Side-chain substitutions in a minibinder against a Bacteroidales glycosyltransferase

The site on this Bacteroidales glycosyltransferase family 2 protein posed a problem of mixed chemistry. Its largely helical surface carried aromatic and aliphatic side chains interspersed with lysines, so a partner had to cover nonpolar groups while accommodating positive charges. All structures and binding outcomes described here were computed, and none was measured in an assay.

Target sequence: MKVAIVILNWNGKAMMQKYLSSIITCSPDYAGIIVADNNSSDGSIEYLRATYPNVQTIILEKNYGFAEGYNRALSQIEAEYYMLINSDVEVTSNWLQPLVSFMDSHTECSACQPKILSMYNRDSFEYAGAAGGFIDKYGYPFCRGRVFDKVEKDNGQYDSIAEIFWATGACMLVRSRDFWSAGGFDPRFFAHNEEIDLCWRMQITGSKIYCVPSSHVYHVGGGTLPKSSPMKTYLNFRNNLTMLYKNTDRSDLCKVMFMRLVLDYVAAFKMLIADRNYAEFKAVVKARHDFNKWRPEFKKARNDIQKNRRVKKIAGLYGKSLLWQFYFKGRHKYNMMPNI

Starting sequence of the 93-residue binder: MPFKLNKKAKEALKKLFELLERVGREDFSESFEKEFDRYIDEHGDDFNGSGFLVLAMIIIAVILESDDPKFKRFMRRFYRRMFRRFRRRRRRR

Predicted starting complex, target first:
Amino acid sequence: MKVAIVILNWNGKAMMQKYLSSIITCSPDYAGIIVADNNSSDGSIEYLRATYPNVQTIILEKNYGFAEGYNRALSQIEAEYYMLINSDVEVTSNWLQPLVSFMDSHTECSACQPKILSMYNRDSFEYAGAAGGFIDKYGYPFCRGRVFDKVEKDNGQYDSIAEIFWATGACMLVRSRDFWSAGGFDPRFFAHNEEIDLCWRMQITGSKIYCVPSSHVYHVGGGTLPKSSPMKTYLNFRNNLTMLYKNTDRSDLCKVMFMRLVLDYVAAFKMLIADRNYAEFKAVVKARHDFNKWRPEFKKARNDIQKNRRVKKIAGLYGKSLLWQFYFKGRHKYNMMPNI
Amino acid sequence: MPFKLNKKAKEALKKLFELLERVGREDFSESFEKEFDRYIDEHGDDFNGSGFLVLAMIIIAVILESDDPKFKRFMRRFYRRMFRRFRRRRRRR
Repeated sequence: MKVAIVILNWNGKAMMQKYLSSIITCSPDYAGIIVADNNSSDGSIEYLRATYPNVQTIILEKNYGFAEGYNRALSQIEAEYYMLINSDVEVTSNWLQPLVSFMDSHTECSACQPKILSMYNRDSFEYAGAAGGFIDKYGYPFCRGRVFDKVEKDNGQYDSIAEIFWATGACMLVRSRDFWSAGGFDPRFFAHNEEIDLCWRMQITGSKIYCVPSSHVYHVGGGTLPKSSPMKTYLNFRNNLTMLYKNTDRSDLCKVMFMRLVLDYVAAFKMLIADRNYAEFKAVVKARHDFNKWRPEFKKARNDIQKNRRVKKIAGLYGKSLLWQFYFKGRHKYNMMPNI
Repeated sequence: MPFKLNKKAKEALKKLFELLERVGREDFSESFEKEFDRYIDEHGDDFNGSGFLVLAMIIIAVILESDDPKFKRFMRRFYRRMFRRFRRRRRRR
């Protein structure tokens, strides 16, 4: 199989009823469509069998979450490329071919994404991935078209193909050999940052990640502005710190972790003082505490990752502090960032 | 972790963030030195232990991230002046 399009589903019948048809009608014949069901109870499988009998299904024995669910589904699929796509994505008539053509002609590219636009505001980027994912030197993620909660309108300003740091898990074409050579997703990451962690591990060994904006899709997600919650903040900070511990080069690790201690608390206190959100502040403190307790479980993973390191400088790793640019300098857009 | 900011420290930190944001946009100058001097006069005694720790974290972040050597030197002096006032207040207790 040239491409396996894999949708990981958990109680997503309503989303599939709305959006699956675009994937079926807009996908070329060389791409197989597979729904991996994470043990749904909403009639998802019955709906698929009745409405799309030609769509292959993989039924998992329980809800394994995003990272482990994909690993278990993908291990049963033989393809040159995996296309990982959420059930709440509407694709376009030429969404897949530009991505496949790019990766076929760029063997160093292990993963790529299209331009991700908002379903509800179709002339704007979508929070999760926009026109390609980046991180700063301290691990804070951002995108071409989205920095923190500031999402841009798409005026074509990011329509160039670009090397990026991470491709969104909402719509990522990945070379299957490179996915497994990197070890797949880390299943301990339940949610958030697992795609960034994977993309980092691939780049450490010399692979590259790209955004190919000649393809675009529309994503429902959380709308144009994500709504934060203490649990979402907790998972994001805990997993981001874990990702930093696993992947940061030995020469930088102590400095990065010290600066993250300082920057995490400065950011939390600014949000507490300006936004008066005590629950978010407490979530950051708890995430840092739990990371410190949890870190020894990742020592073997870190050692294996660092032993395989071939690259010290990675293109999408921004050399300045995003927090400094955003809060101190008032730079809220990707194209305002100096030396990027 | 027991970070308990009193009301005065919260207001002082808010004013510090506002002043620093202006420096970031307008670049550091002699007129800002006067504004920081006024800040010390108005807010220098407003910090409890937790509040001063947050102040120190902010100043560390500024010193490490700024590429303006005059501003970095000024911020080190600013910290020392704030620390002396914090020490005097603690000795009274």

The starting binder met the target mainly through its N-terminal loop and its first and third helices. Each trial introduced substitutions into the parent sequence, meaning the best design up to that point, and was compared with it.

Trial 1. V54W enlarged a valine in the binder's third helix that rested against target Phe269. The substitution left a weaker predicted binder and was discarded. The tryptophan reached target Tyr265 as well as Phe269, but binder Phe3 lost Phe269 and binder Leu13 lost target Ile273. Although other contacts formed, the bulky ring probably disturbed the fit of its neighbors.

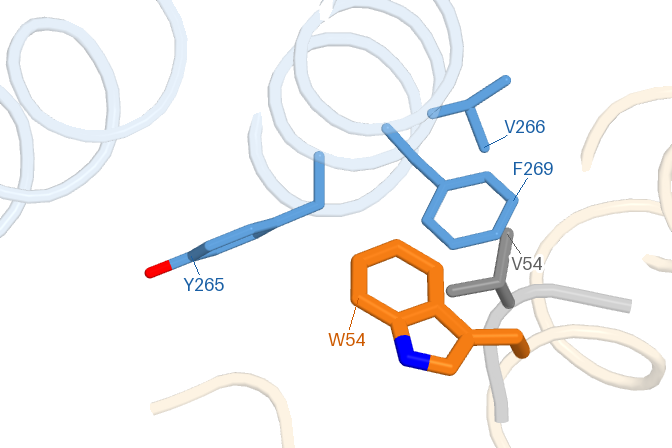
V54W is shown with target Tyr265, Val266 and Phe269, with the old side chain gray, the new one orange and target residues blue, as in all close-ups. Here and below, any dashes link polar atoms that lie close in one sampled model; the text goes by what most predictions agree on, which may be fewer bonds.

Trial 2. G24Q replaced a glycine in the binder's first helix whose backbone hydrogen-bonded to target Lys329. With G24Q, the modelled binder appeared to bind less tightly, and the glycine was kept. It docked in a different orientation, where the glutamine found no lasting partner. The original close backbone approach may have left little room for a side chain.

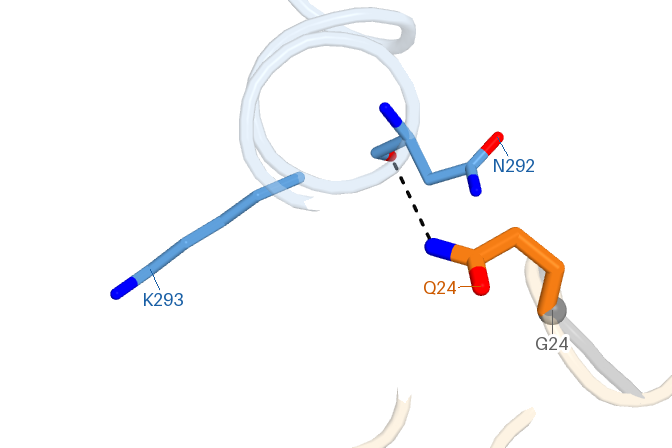
G24Q is shown near target Asn292 and Lys293, with the old binder superimposed on the new pose.

Trial 3. E65D shortened a third-helix glutamate that hydrogen-bonded to target Tyr138 and lay against Ser321 and Trp324. The change sharply decreased predicted affinity and was dropped. No reliable binding arrangement emerged. Because the charge was preserved, the loss suggested a need for glutamate's reach, although aspartate's lower helix propensity may also have contributed.

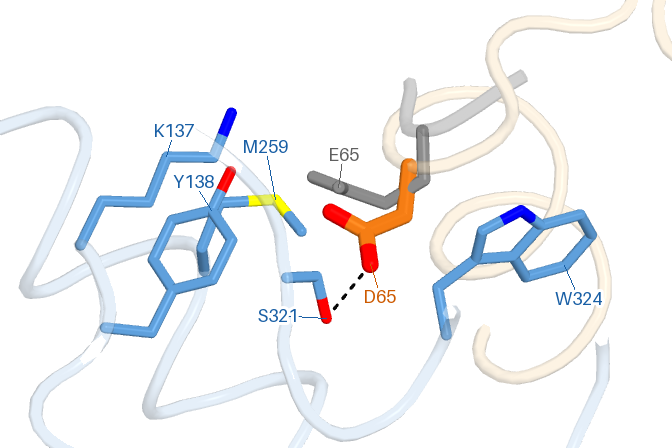
E65D is shown with target Lys137, Tyr138, Met259, Ser321 and Trp324.

Trial 4. I60A trimmed a third-helix isoleucine that had no persistent contact with the target. With I60A in place, predicted binding fell, and the parent sequence stood. The alanine made no stable contact either, while binder Phe71 lost target Phe328. The effect was perhaps indirect, with a branched side chain here helping to support the binder's own packing.

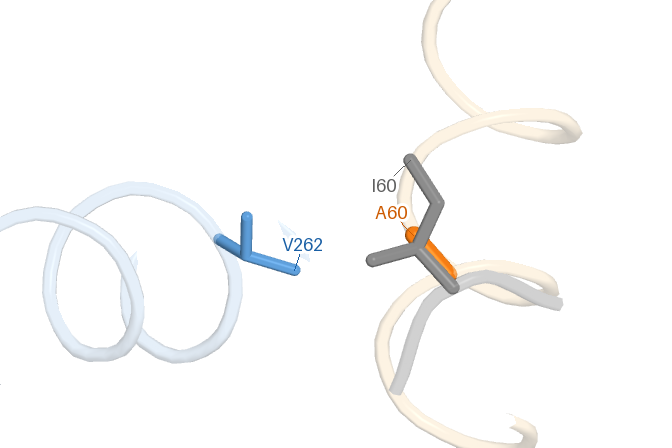
I60A is shown beside target Val262.

Trial 5. L20P placed proline in the binder's first helix, at a leucine that only grazed target Phe328. The computed verdict was strongly unfavorable, and the leucine stayed. The variant could not be placed on the target with confidence. Proline lacks a backbone amide hydrogen and may have distorted the helix, but removal of leucine's nonpolar bulk was also a plausible cause.

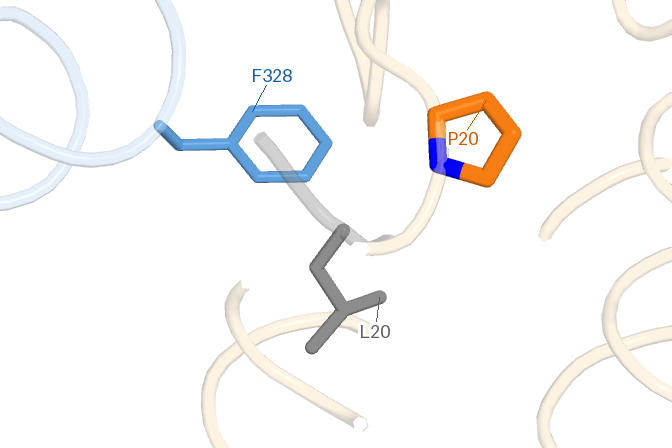
L20P is shown near target Phe328, with the variant superimposed on the earlier design's pose.

Trial 6. F17A removed a first-helix aromatic ring that lay against target Val266 and Lys270. Our calculations indicated that F17A was roughly neutral toward complex formation, and it was not adopted. The alanine held no contact, and binder Glu21 lost its salt bridge to target Lys270. Meanwhile, binder Lys10 reached target Ile273 and binder Glu65 paired with target Lys137, gains that may have offset the losses.

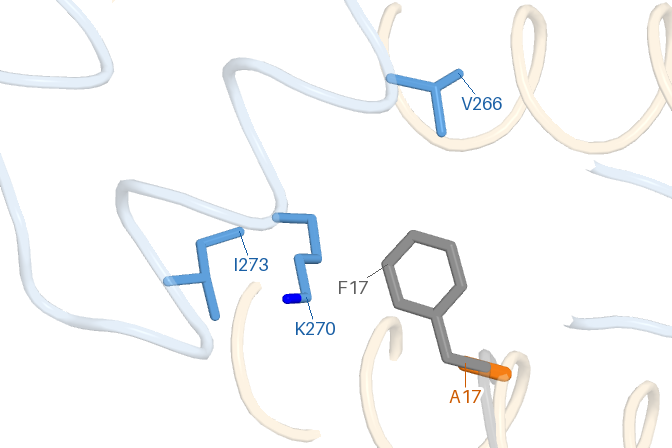
F17A is shown with target Val266, Lys270 and Ile273.

Trial 7. A61M lengthened a third-helix alanine that just brushed target Val262, Leu263 and Trp324. This yielded a much stronger predicted binder, which became the parent sequence. The methionine settled against target Leu263, Val266 and Trp324. Its flexible, nonpolar chain probably filled a hydrophobic space that alanine had left largely empty.

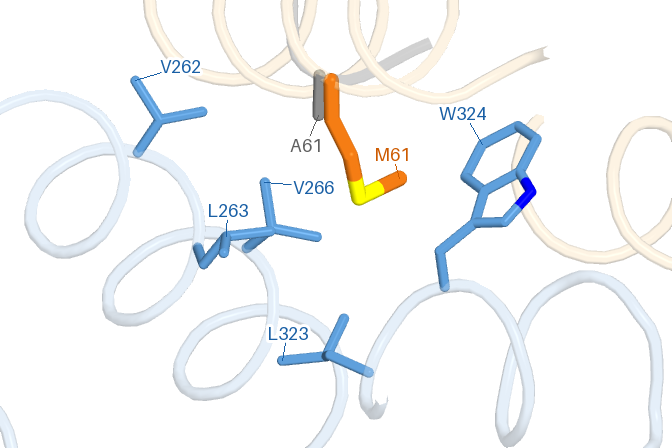
A61M is shown with target Val262, Leu263, Val266, Leu323 and Trp324.

Trial 8. F17W enlarged the binder phenylalanine that contacted target Val266 and Lys270. With F17W, the modelled binder appeared to bind about as tightly, so the parent sequence was retained. The tryptophan added target Phe269, Tyr327 and Phe328, but binder Phe3 and Leu5 both lost Phe269 as contacts rearranged. Together with F17A, this suggested that size at position 17 redistributed contacts with little net effect.

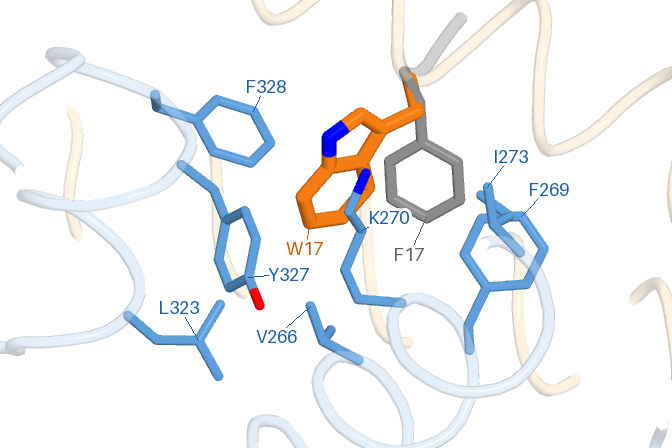
F17W is shown with target Val266, Phe269, Lys270, Ile273, Leu323, Tyr327 and Phe328.

Trial 9. E21V replaced the first-helix glutamate that formed a salt bridge with target Lys270. The change lowered predicted affinity and was rejected. The valine made only glancing contact with target Tyr327 and Phe328, and other contacts lapsed, including that of binder Met61 with target Trp324. The missing charge pair was probably only part of the cause, since F17A had broken it without a net penalty.

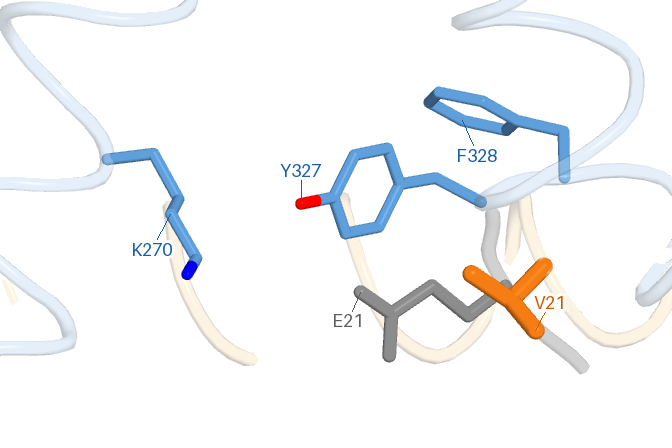
E21V is shown with target Lys270, Tyr327 and Phe328.

Trial 10. F3W/L5F/I60V altered two residues in the binder's N-terminal loop and one in its third helix. Phe3 had touched target Tyr265 and Phe269, Leu5 had touched Phe269, and Ile60 by then lay against Val262. With all three in place, predicted binding rose, and the variant became the parent sequence. Binder Trp3 contacted target Tyr265, Phe281 and Val285. Binder Phe5 contacted target Phe269, Leu272, Tyr278 and Phe281, and formed a backbone hydrogen bond with Tyr278. Binder Val60 kept target Val262 and added Phe258. Broader coverage of this aromatic surface was a likely explanation, but no single substitution could be credited.

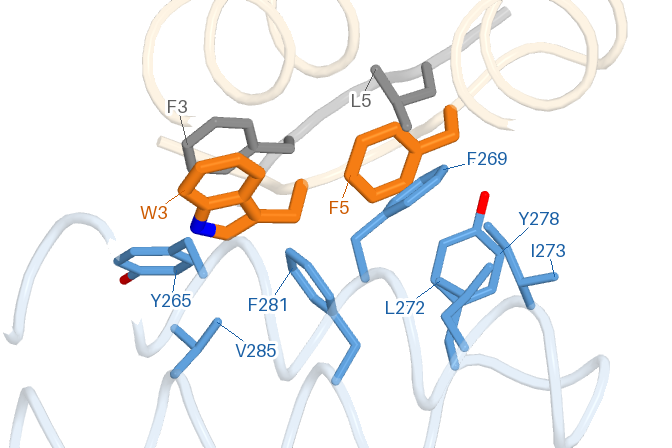
F3W/L5F is shown with target Tyr265, Phe269, Leu272, Ile273, Tyr278, Phe281 and Val285.

Trial 11. K10P replaced a first-helix lysine that now lay against target Phe269. The computed effect on binding was unfavorable, and the lysine was kept. The proline scarcely reached target Ile273, while binder Trp3 lost target Phe281 and Val285, and binder Phe5 lost target Leu272. A constrained backbone may have repositioned the preceding loop and its aromatic rings.

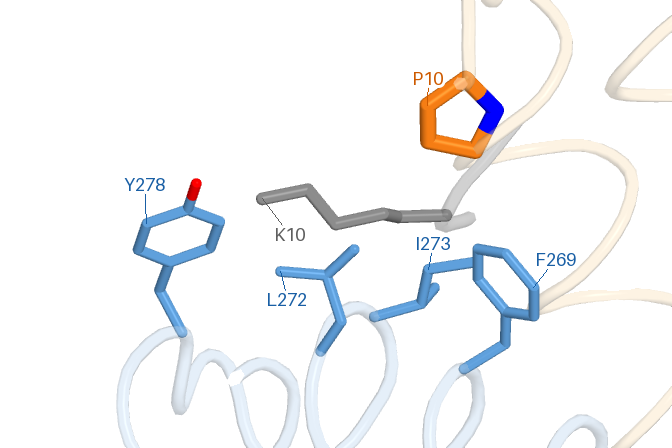
K10P is shown with target Phe269, Leu272, Ile273 and Tyr278.

Trial 12. F5W/F17D/M61F changed three nonpolar binder residues. Phe5 had held the contacts described in trial 10, Phe17 had touched target Val266, Phe269, Lys270, Ile273 and Phe328, and Met61 had touched target Leu263, Val266, Trp324 and Phe328. Our calculations indicated that the combination disfavored complex formation, and it was discarded. Binder Trp5 retained only target Leu272 and Tyr278, without the hydrogen bond. Binder Asp17 formed a salt bridge with target Lys270 but lost Val266 and Phe328. Binder Phe61 added target Leu323, while binder Glu65 lost its hydrogen bond to target Tyr138. The losses apparently outweighed the gains, though the three effects could not be separated.

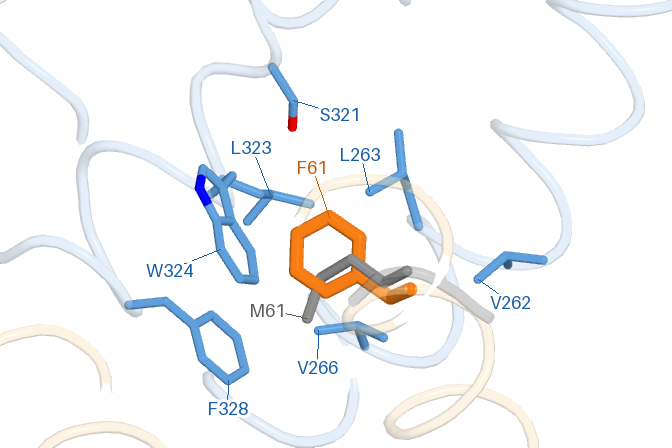
M61F is shown with target Val262, Leu263, Val266, Ser321, Leu323, Trp324 and Phe328.

Trial 13. L64E introduced a negative charge at a third-helix leucine that contacted target Met259. The substitution gave a stronger predicted binder and was carried forward. The glutamate maintained contact with Met259 and formed a salt bridge with target Lys255, while binder Glu65 gained one with target Lys137. Glutamate probably suited this position because its methylenes preserved nonpolar contact while its carboxylate met the lysine.

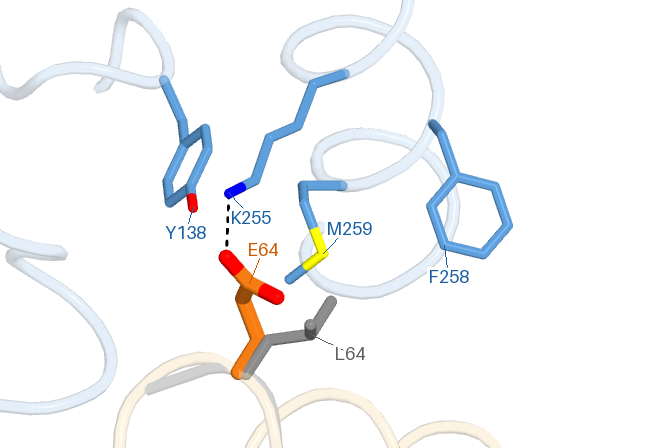
L64E is shown with target Tyr138, Lys255, Phe258 and Met259.

Trial 14. L20Q placed a polar amide at the first-helix leucine, which now rested against target Phe328. With L20Q, the modelled binder appeared to bind far less tightly, and the parent sequence stood. The glutamine kept no stable contact, the binder shifted, and its Trp3 and Phe5 both lost target Phe281. Since glutamine fits helices well, this result and L20P together pointed to a need for nonpolar bulk at position 20.

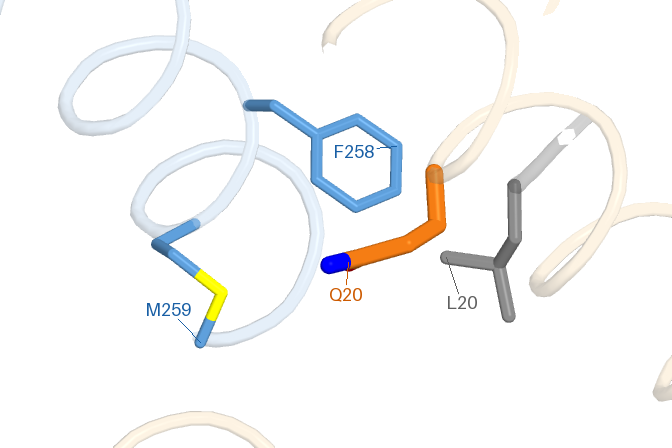
L20Q is shown near target Phe258 and Met259, with the old binder superimposed on the new pose.

The best design carried F3W/L5F/I60V/A61M/L64E. It was predicted to bind far better than the starting binder, with a confidently modelled interface.

Final sequence: MPWKFNKKAKEALKKLFELLERVGREDFSESFEKEFDRYIDEHGDDFNGSGFLVLAMIIVMVIEESDDPKFKRFMRRFYRRMFRRFRRRRRRR

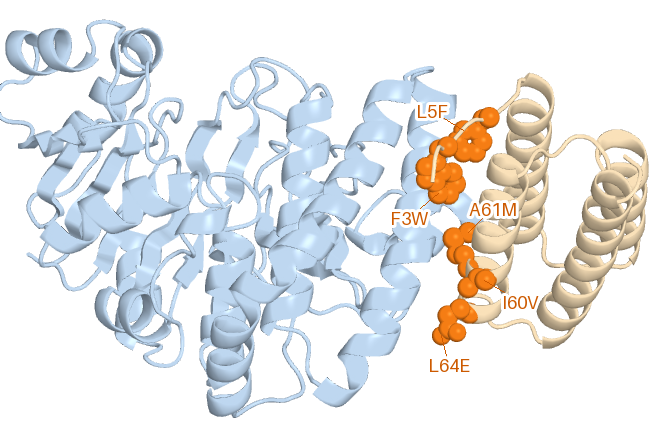
The final complex is shown with the target pale blue, the binder pale orange and the side chains that differed from the start as orange spheres.

Overall, the predictions favored a broad nonpolar contact surface complemented by acidic side chains. On the binder, they favored methionine at 61 against target Leu263, Val266 and Trp324, and leucine at 20 against target Phe328. Binder Trp3, Phe5 and Val60 were favored as a group, covering target residues from Phe258 to Val285. Glutamates were preferred at binder positions 21, 64 and 65, facing target Lys270, Lys255 and the Lys137/Tyr138 loop, respectively. Binder position 17 tolerated both alanine and tryptophan despite its many contacts. The predictions argued against proline at binder positions 10 and 20, glutamine at 20 or in place of Gly24, valine at 21, tryptophan at 54, alanine at 60, and shortening Glu65 to aspartate.